# A two-helix minibinder on a plant O-methyltransferase domain

The surface covered by this minibinder belongs to an O-methyltransferase domain-containing protein from flowering plants (Mesangiospermae). At its center lie strands rich in aromatic side chains, bordered by a loop and by helices that mix polar and hydrophobic groups. The binder laid two helices across this patch.

Target sequence: MINQTTIAIQNILKFYKGFNNLEQLVDVGGGLGVTLNLITSKYPHIKGINFDLPHVIKHAPSYPGVQFVGGDMFEKVPSGDAIFMKWILHDWSDEHCLKLLKNCYKAIPDNGKVIVVESILPVEPETSSAVKSTSELDVFMMTQNPGGKERSQQQFLNLATAAGFSGIRFECFVCNFWVMEFFK

Starting binder, 67 residues: ESELEKIMEELNRAMVATFEAILATLAALKKAGGDDKDLKKTLKSLNKLEKSLISTFNTVQAMANAQ

The predicted pose of the binder on its target:
Amino acid sequence: MINQTTIAIQNILKFYKGFNNLEQLVDVGGGLGVTLNLITSKYPHIKGINFDLPHVIKHAPSYPGVQFVGGDMFEKVPSGDAIFMKWILHDWSDEHCLKLLKNCYKAIPDNGKVIVVESILPVEPETSSAVKSTSELDVFMMTQNPGGKERSQQQFLNLATAAGFSGIRFECFVCNFWVMEFFK
Amino acid sequence: ESELEKIMEELNRAMVATFEAILATLAALKKAGGDDKDLKKTLKSLNKLEKSLISTFNTVQAMANAQ
């Protein structure tokens, strides 16, 4: 029963245009390959690498254009033109997210990107008024989601820059999620 | 169908633009030390607009899915 993932990816494919120019795409935490199968069905020129723990992919079905690779994302991520991560970062602490994002940074070329699909928490005006200076505002933004599952845009930006990325492009909003591109 | 998808695409563009304005306002608040009355008011208005756009997008999407 592939309802939630299929619906999300189908909607991403409607509105997000950033897959078109890719030759090789890595899906980190891709599970049994449903995401990459949907993407490569629309973009047959893309070679998909489905990356997850060996026991997760052991019984994965065969999909045209999808290669299954087993490993630990906190150790090493396979190389690609882009890396896709849907609902991965929200499961992990800032420390684990930083380690993962550093691995992703190493796995893409200088013109590559990491495509991140997550909810983004808003920042209310009253919380910004509680801080006194630029440094305090930055620290406050970093702590709004201490080890939690959802993050603000500033928390994502702080993680991205700490991992070496130059910034984040916020490309589209679908199914209550943002599709973000972390770029070098 | 096709019209609802065009509306959703336009709403998506508006949500992206609103979010970019929120980011610019937050950056400006950072430079002002977090205590600029006009920037705080702008941020509150943009947050309200963002919530409204998200709600509208979800409503239109539900209409499209019901067809």

Each round made one or two substitutions in the reference, meaning the best design up to that point. Structures and outcomes alike were computed rather than measured, with each change judged from the predicted interface.

## The central strands

Round 1 tried N12V, and predicted affinity fell. The binder's Asn12, in helix 1, had formed a hydrogen bond to the backbone of target Phe173. Valine has no polar side-chain group to offer a strand backbone, which may explain why the variant could not be placed reliably on the target. The starting design remained the reference.

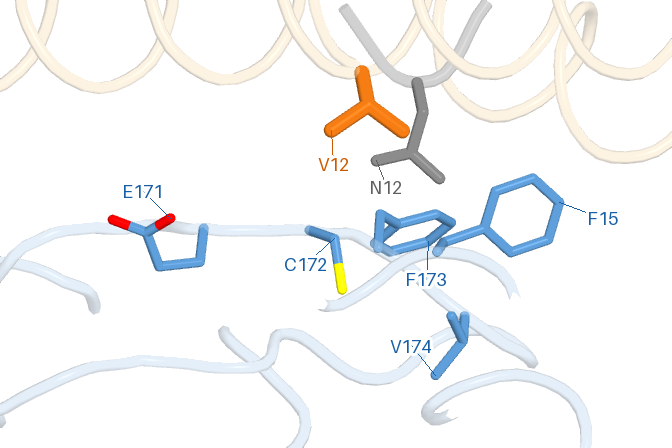
N12V near target Cys172 and Phe173, with the old side chain in gray, the new one in orange and target residues in blue. Only one of the repeated predictions is pictured each time, with dashes for its possible hydrogen bonds; the description keeps to bonds found in a majority of the models.

Round 2 combined F19V with I54E, and the modelled interface improved greatly. Binder Phe19 had rested against target Ile120, Gln153, Phe170 and Trp178, whereas the smaller valine touched only the aromatic pair. In helix 2, Glu54 lay against target Phe173, as isoleucine had.

Elsewhere, binder Met15 gained contact with target Trp178 and binder Phe57 with target Phe173, while binder Lys30 lost a backbone hydrogen bond to target Thr134. Less bulk at position 19 may have let the helices settle onto the strands, although the effects of the two substitutions could not be separated. Both were carried forward.

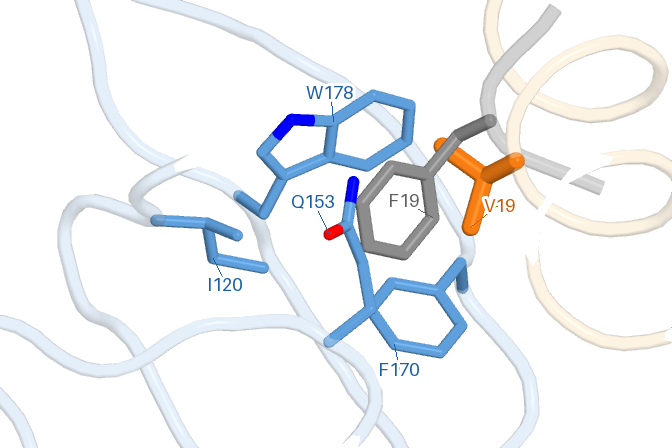
F19V among target Ile120, Gln153, Phe170 and Trp178.

## The charged edges and the aromatic patch

In round 3, E5R was predicted to impair binding severely. Binder Glu5 had leaned on target Lys14 and formed a salt bridge with it. Arginine put a positive charge opposite another, a likely reason why no dependable binding arrangement emerged. Glu5 was retained.

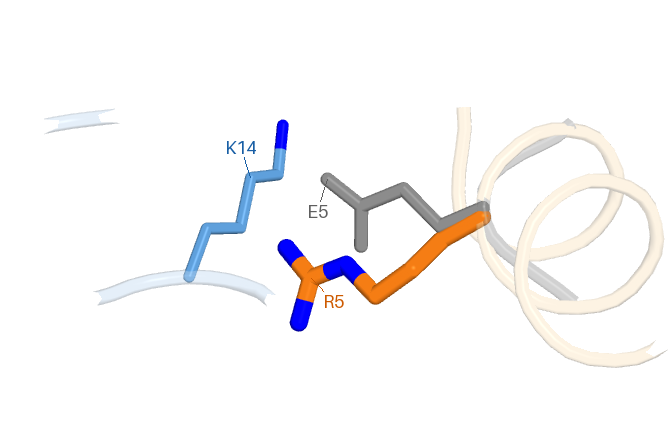
E5R beside target Lys14, with the variant overlaid on the earlier design's pose.

K30R and F57I came together in round 4, and predicted affinity dropped steeply. Binder Lys30 had touched target Leu137 and paired with the charge of Asp138, while binder Phe57 had nestled among target Phe15, Phe173 and Val174. Arginine preserves the charge, but isoleucine lacks the broad face of a ring, so lost aromatic packing was a plausible cause. With the variant's placement uncertain, neither substitution could be singled out, and neither was kept.

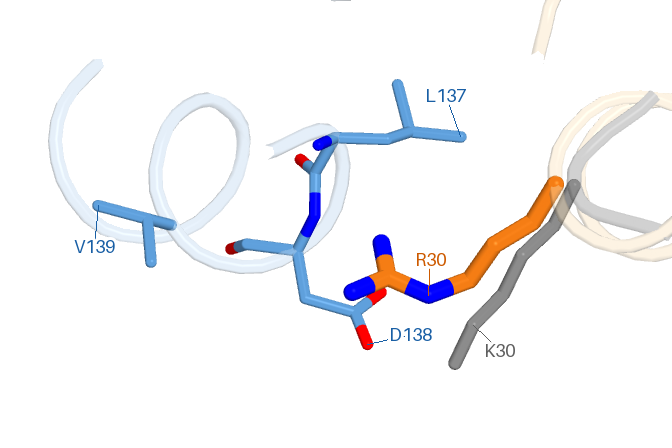
K30R near target Leu137 and Asp138, superimposed on the earlier design's pose.

Round 5 introduced L26F and E54Y, and the modelled interface deteriorated badly. Binder position 26 traded its contact with target Val123 for Leu137 and Met141. Binder Tyr54 still met target Phe173, and also reached Pro122 and hydrogen-bonded to Trp178.

However, binder Asn47 lost its hydrogen bond to the target's Val123 backbone, and binder Lys40 and Phe57 parted from target Ser129 and Phe15, respectively. The added rings may have made their own contacts at the expense of the overall fit. The reference stayed as it was.

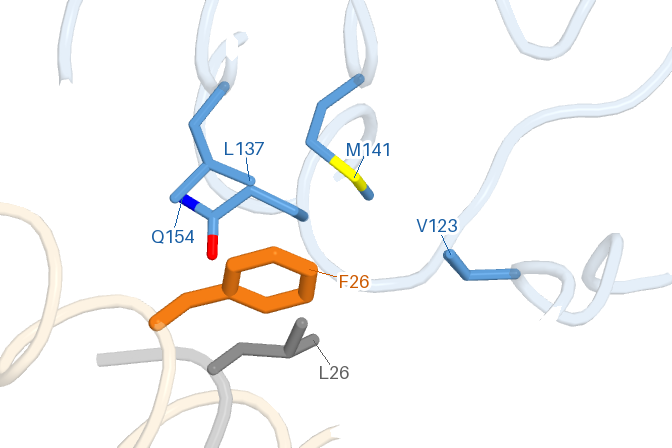
L26F with target Val123, Leu137, Met141 and Gln154.

The pairing of N12I and G34Y in round 6 was predicted to be highly damaging. Binder Asn12 had sat against target Cys172 and Phe173 while bonding to the latter's backbone, and Gly34, in the binder's loop, had only grazed target Ser128, Ser129 and Lys132. The variant found no convincing position and was dropped. Isoleucine, like valine earlier, cannot supply that hydrogen bond, and replacing a flexible glycine may also have strained the loop.

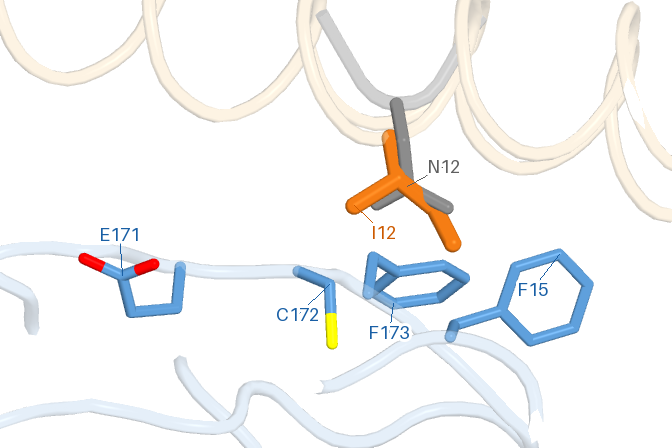
N12I near target Cys172 and Phe173, with the variant mapped onto the earlier design's pose.

## Along the strands and their connecting loop

With Q61E in round 7, predicted affinity rose. Binder Gln61 had hydrogen-bonded to target Asn11, whereas the glutamate lay against target Cys175 and bonded to its backbone. A carboxylate is a good acceptor for a backbone NH, which may suit this loop. Binder Glu54 also gained a hydrogen bond to target Trp178, though binder Lys40 lost touch with target Ser129, and binder Phe57 with target Phe15. Q61E joined the reference.

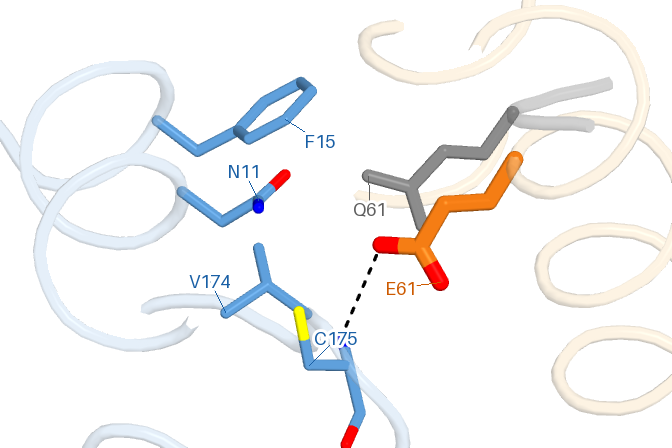
Q61E among target Asn11, Phe15, Val174 and Cys175.

Round 8 tested N12Q with V16I, a combination expected to hurt binding greatly. Binder Asn12 had held the backbone of target Phe173, and binder Val16 had rested on target Trp178. Each substitution added just one carbon, yet the variant had no trustworthy placement. Glutamine keeps the amide but may carry it too far for the same bond, although the isoleucine could also have contributed. Both were discarded.

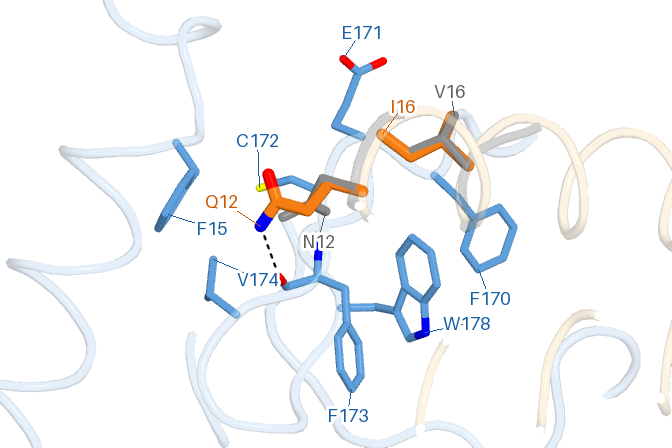
N12Q and V16I facing target Phe170, Cys172, Phe173 and Trp178.

V16K, in round 9, was predicted to be tolerated, with essentially no change. Binder position 16 gave up target Trp178, and the lysine instead lay along target Phe170 and formed a salt bridge with Glu171. Lysine's hydrocarbon stem and charged tip can serve both neighbors, apparently making up for the lost contact. With no clear gain, Val16 stayed.

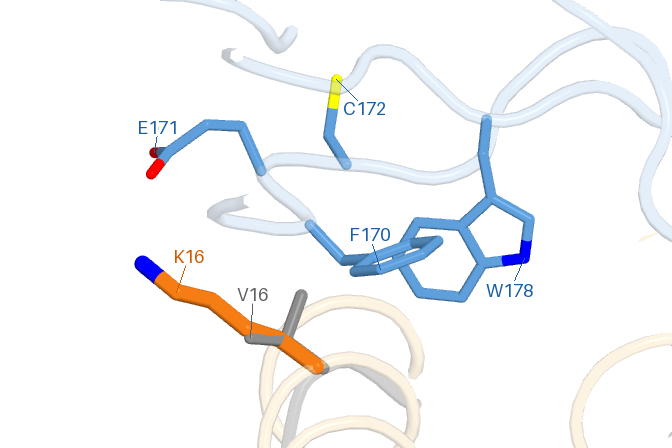
V16K beside target Phe170, Glu171 and Trp178.

## The proline-bearing segment and the aromatic center

Round 10 brought L23E and K44Y, and predicted affinity fell sharply. Binder Leu23 had covered target Phe170, and binder Lys44 had leaned on target Pro125. No reliable complex was obtained for the variant. Putting a carboxylate against a hydrophobic ring could be costly, but the bulky tyrosine might equally have fitted poorly. The reference was unchanged.

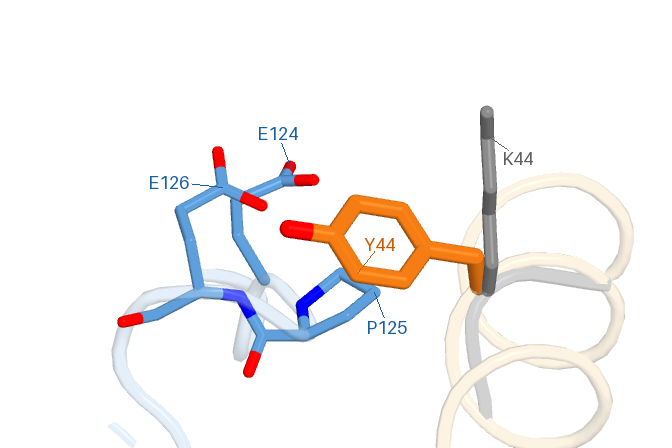
K44Y near target Glu124, Pro125 and Glu126, overlaid on the earlier design's pose.

In round 11, V19L together with N47W was predicted to impair binding. Binder Leu19 kept valine's contacts with target Phe170 and Trp178 and added Gln153. Binder Trp47 spread across the target from Pro122 to Pro125, but lacked the hydrogen bond that asparagine had made to the Val123 backbone. Either the missing bond or crowding could have outweighed the broader contact, and the pair was set aside.

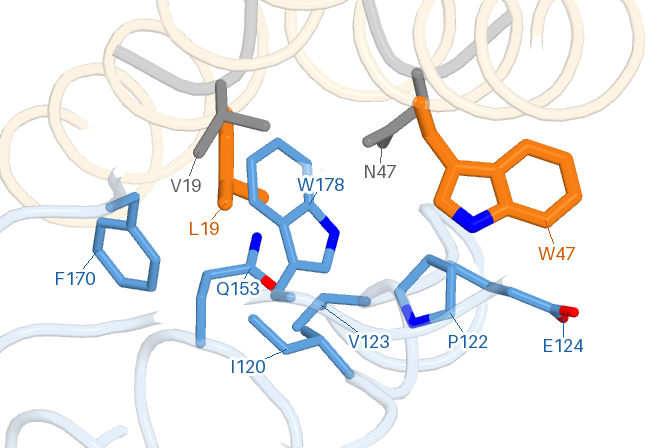
V19L and N47W with target Pro122, Val123, Gln153, Phe170 and Trp178.

After L29V and F57M in round 12, the modelled interface deteriorated markedly. Binder position 29 had no consistent contact with the target in either form. Binder Met57 still touched target Phe173 but, unlike phenylalanine, missed Val174. Binder Glu54 lost its bond to target Trp178 and binder Glu61 its packing against target Cys175, while binder Glu50 gained a hydrogen bond to target Gln153. The ring may have steadied this part of helix 2, though L29V could have disturbed the binder's own fold. Neither was adopted.

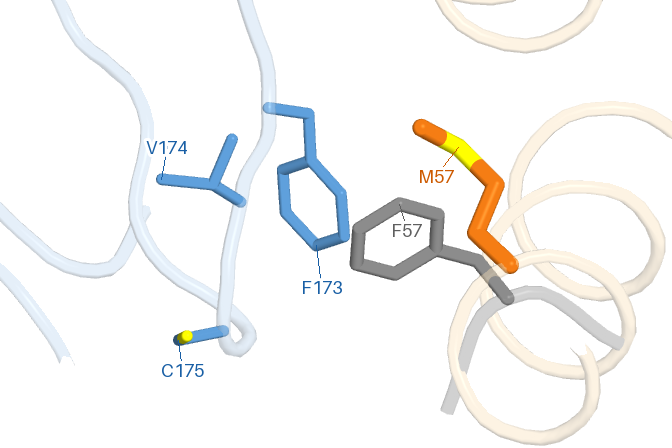
F57M beside target Phe173, Val174 and Cys175.

## The middle of helix 1

Round 13 made the single substitution I22S, which was expected to hurt binding. Binder residue 22 only brushed target Gln153, before and after. Binder Val19 and Leu23 picked up contacts with target Gln153 and Gln154, respectively, while binder Glu54 lost its hydrogen bond to target Trp178. The local contacts did not explain the result, though a small polar serine may support the helix less well. Ile22 remained.

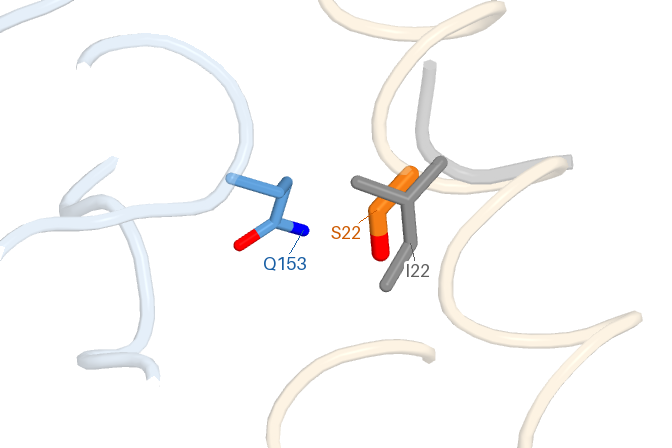
I22S next to target Gln153.

Round 14 tried V19L alone, and predicted affinity declined. Leucine met target Phe170 and Trp178 just as valine had, and binder Leu23 gained contact with target Gln154, so no lost contact accounted for the decline. Together with round 2, this suggested that the space over these rings suits a compact side chain. Val19 was kept.

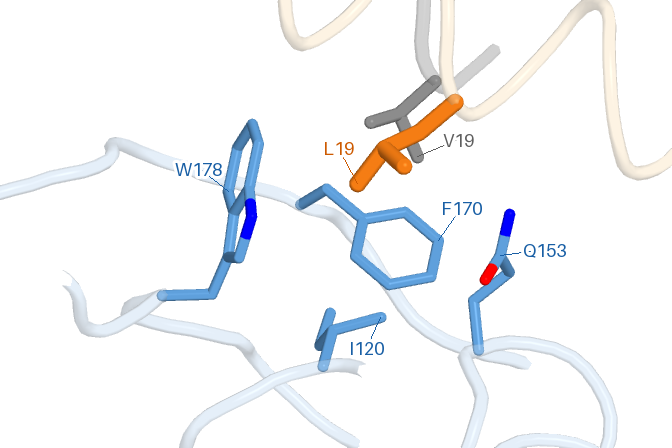
V19L among target Ile120, Gln153, Phe170 and Trp178.

## The target's flanking helices

E9L and K30R, paired in round 15, were predicted to be very damaging. Binder Leu9 lay against target Phe15, as glutamate had. Binder Lys30 had no persistent target contact in this reference, and arginine merely skimmed target Gln154. These small differences left the large effect unexplained. K30R had also appeared in round 4, but with a partner both times its own effect was unresolved. The reference stood.

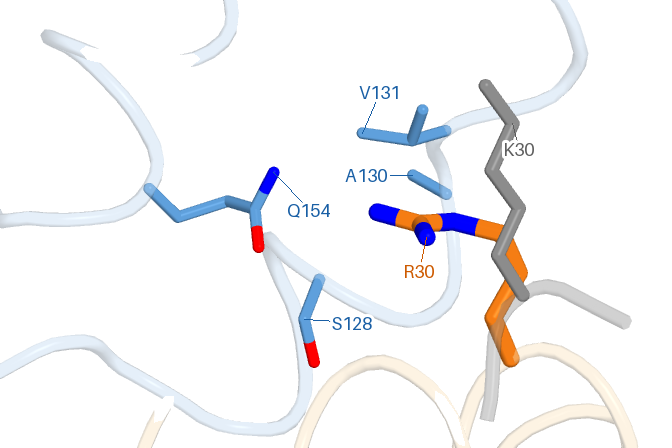
K30R with target Ser128, Ala130, Val131 and Gln154.

Round 16 combined L26V and A64Y, and the pair was predicted to improve binding. Binder Val26 kept leucine's contact with target Val123 and added Gln154. Binder Tyr64 lightly touched target Asn11 and Lys14, where alanine had made no lasting contact.

Binder Val19 and Leu23 also reached target Gln153 and Gln154, respectively. Binder Glu61 gained a hydrogen bond to target Asn11, while binder Asn58 lost its bond to target Asn176. A smaller residue at 26 may have let helix 1 sit closer, but the credit could not be divided. Both substitutions entered the reference.

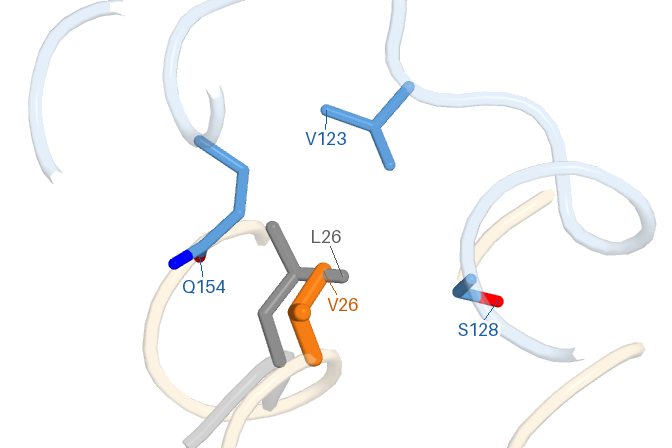
L26V near target Val123, Ser128 and Gln154.

## What this surface wants from a binder

The best design overall came from round 16 and carried F19V, L26V, I54E, Q61E and A64Y. Its interface was modelled with confidence and ranked far above that of the start.

Final binder: ESELEKIMEELNRAMVATVEAILATVAALKKAGGDDKDLKKTLKSLNKLEKSLESTFNTVEAMYNAQ

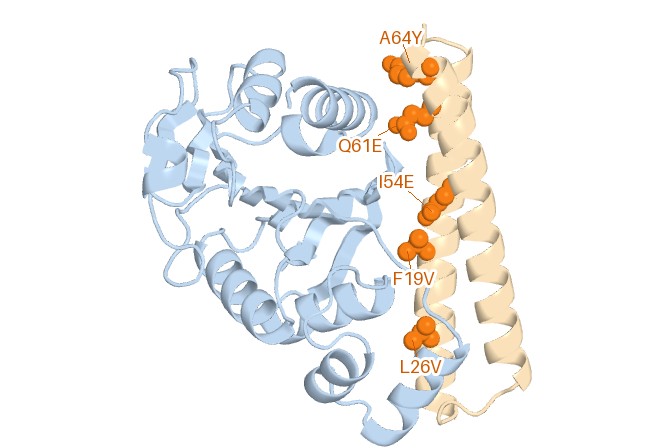
The whole final complex, with the target in pale blue, the binder in pale orange and side chains that differ from the start as orange spheres.

The predictions favored a hydrophobic face of modest bulk over target Phe170, Phe173 and Trp178, supplied by binder Met15, Val16, Val19 and Leu23, with the ring of Phe57 on target Phe173 and Val174. Valine was preferred to leucine at binder position 19, while position 16 also accepted lysine. Binder Val26, Glu54 and Tyr64 belonged to favorable pairs, so their individual contributions remained uncertain.

Around that center, the predictions favored well-placed polar groups. Binder Asn12, Asn47 and Glu61 hydrogen-bonded to the target backbone at Phe173, Val123 and Cys175, respectively, and binder Glu5 paired with target Lys14. Single substitutions supported the choices at 5, 12 and 61.

The clearest things to avoid were a positive charge at binder position 5, a nonpolar residue at 12, extra bulk at 19 and serine at 22. Paired substitutions argued more tentatively against large rings at 26, 47 and 54, a charge at 23, and removing the ring at 57. On this surface, touching more of the target was often not enough to raise predicted affinity.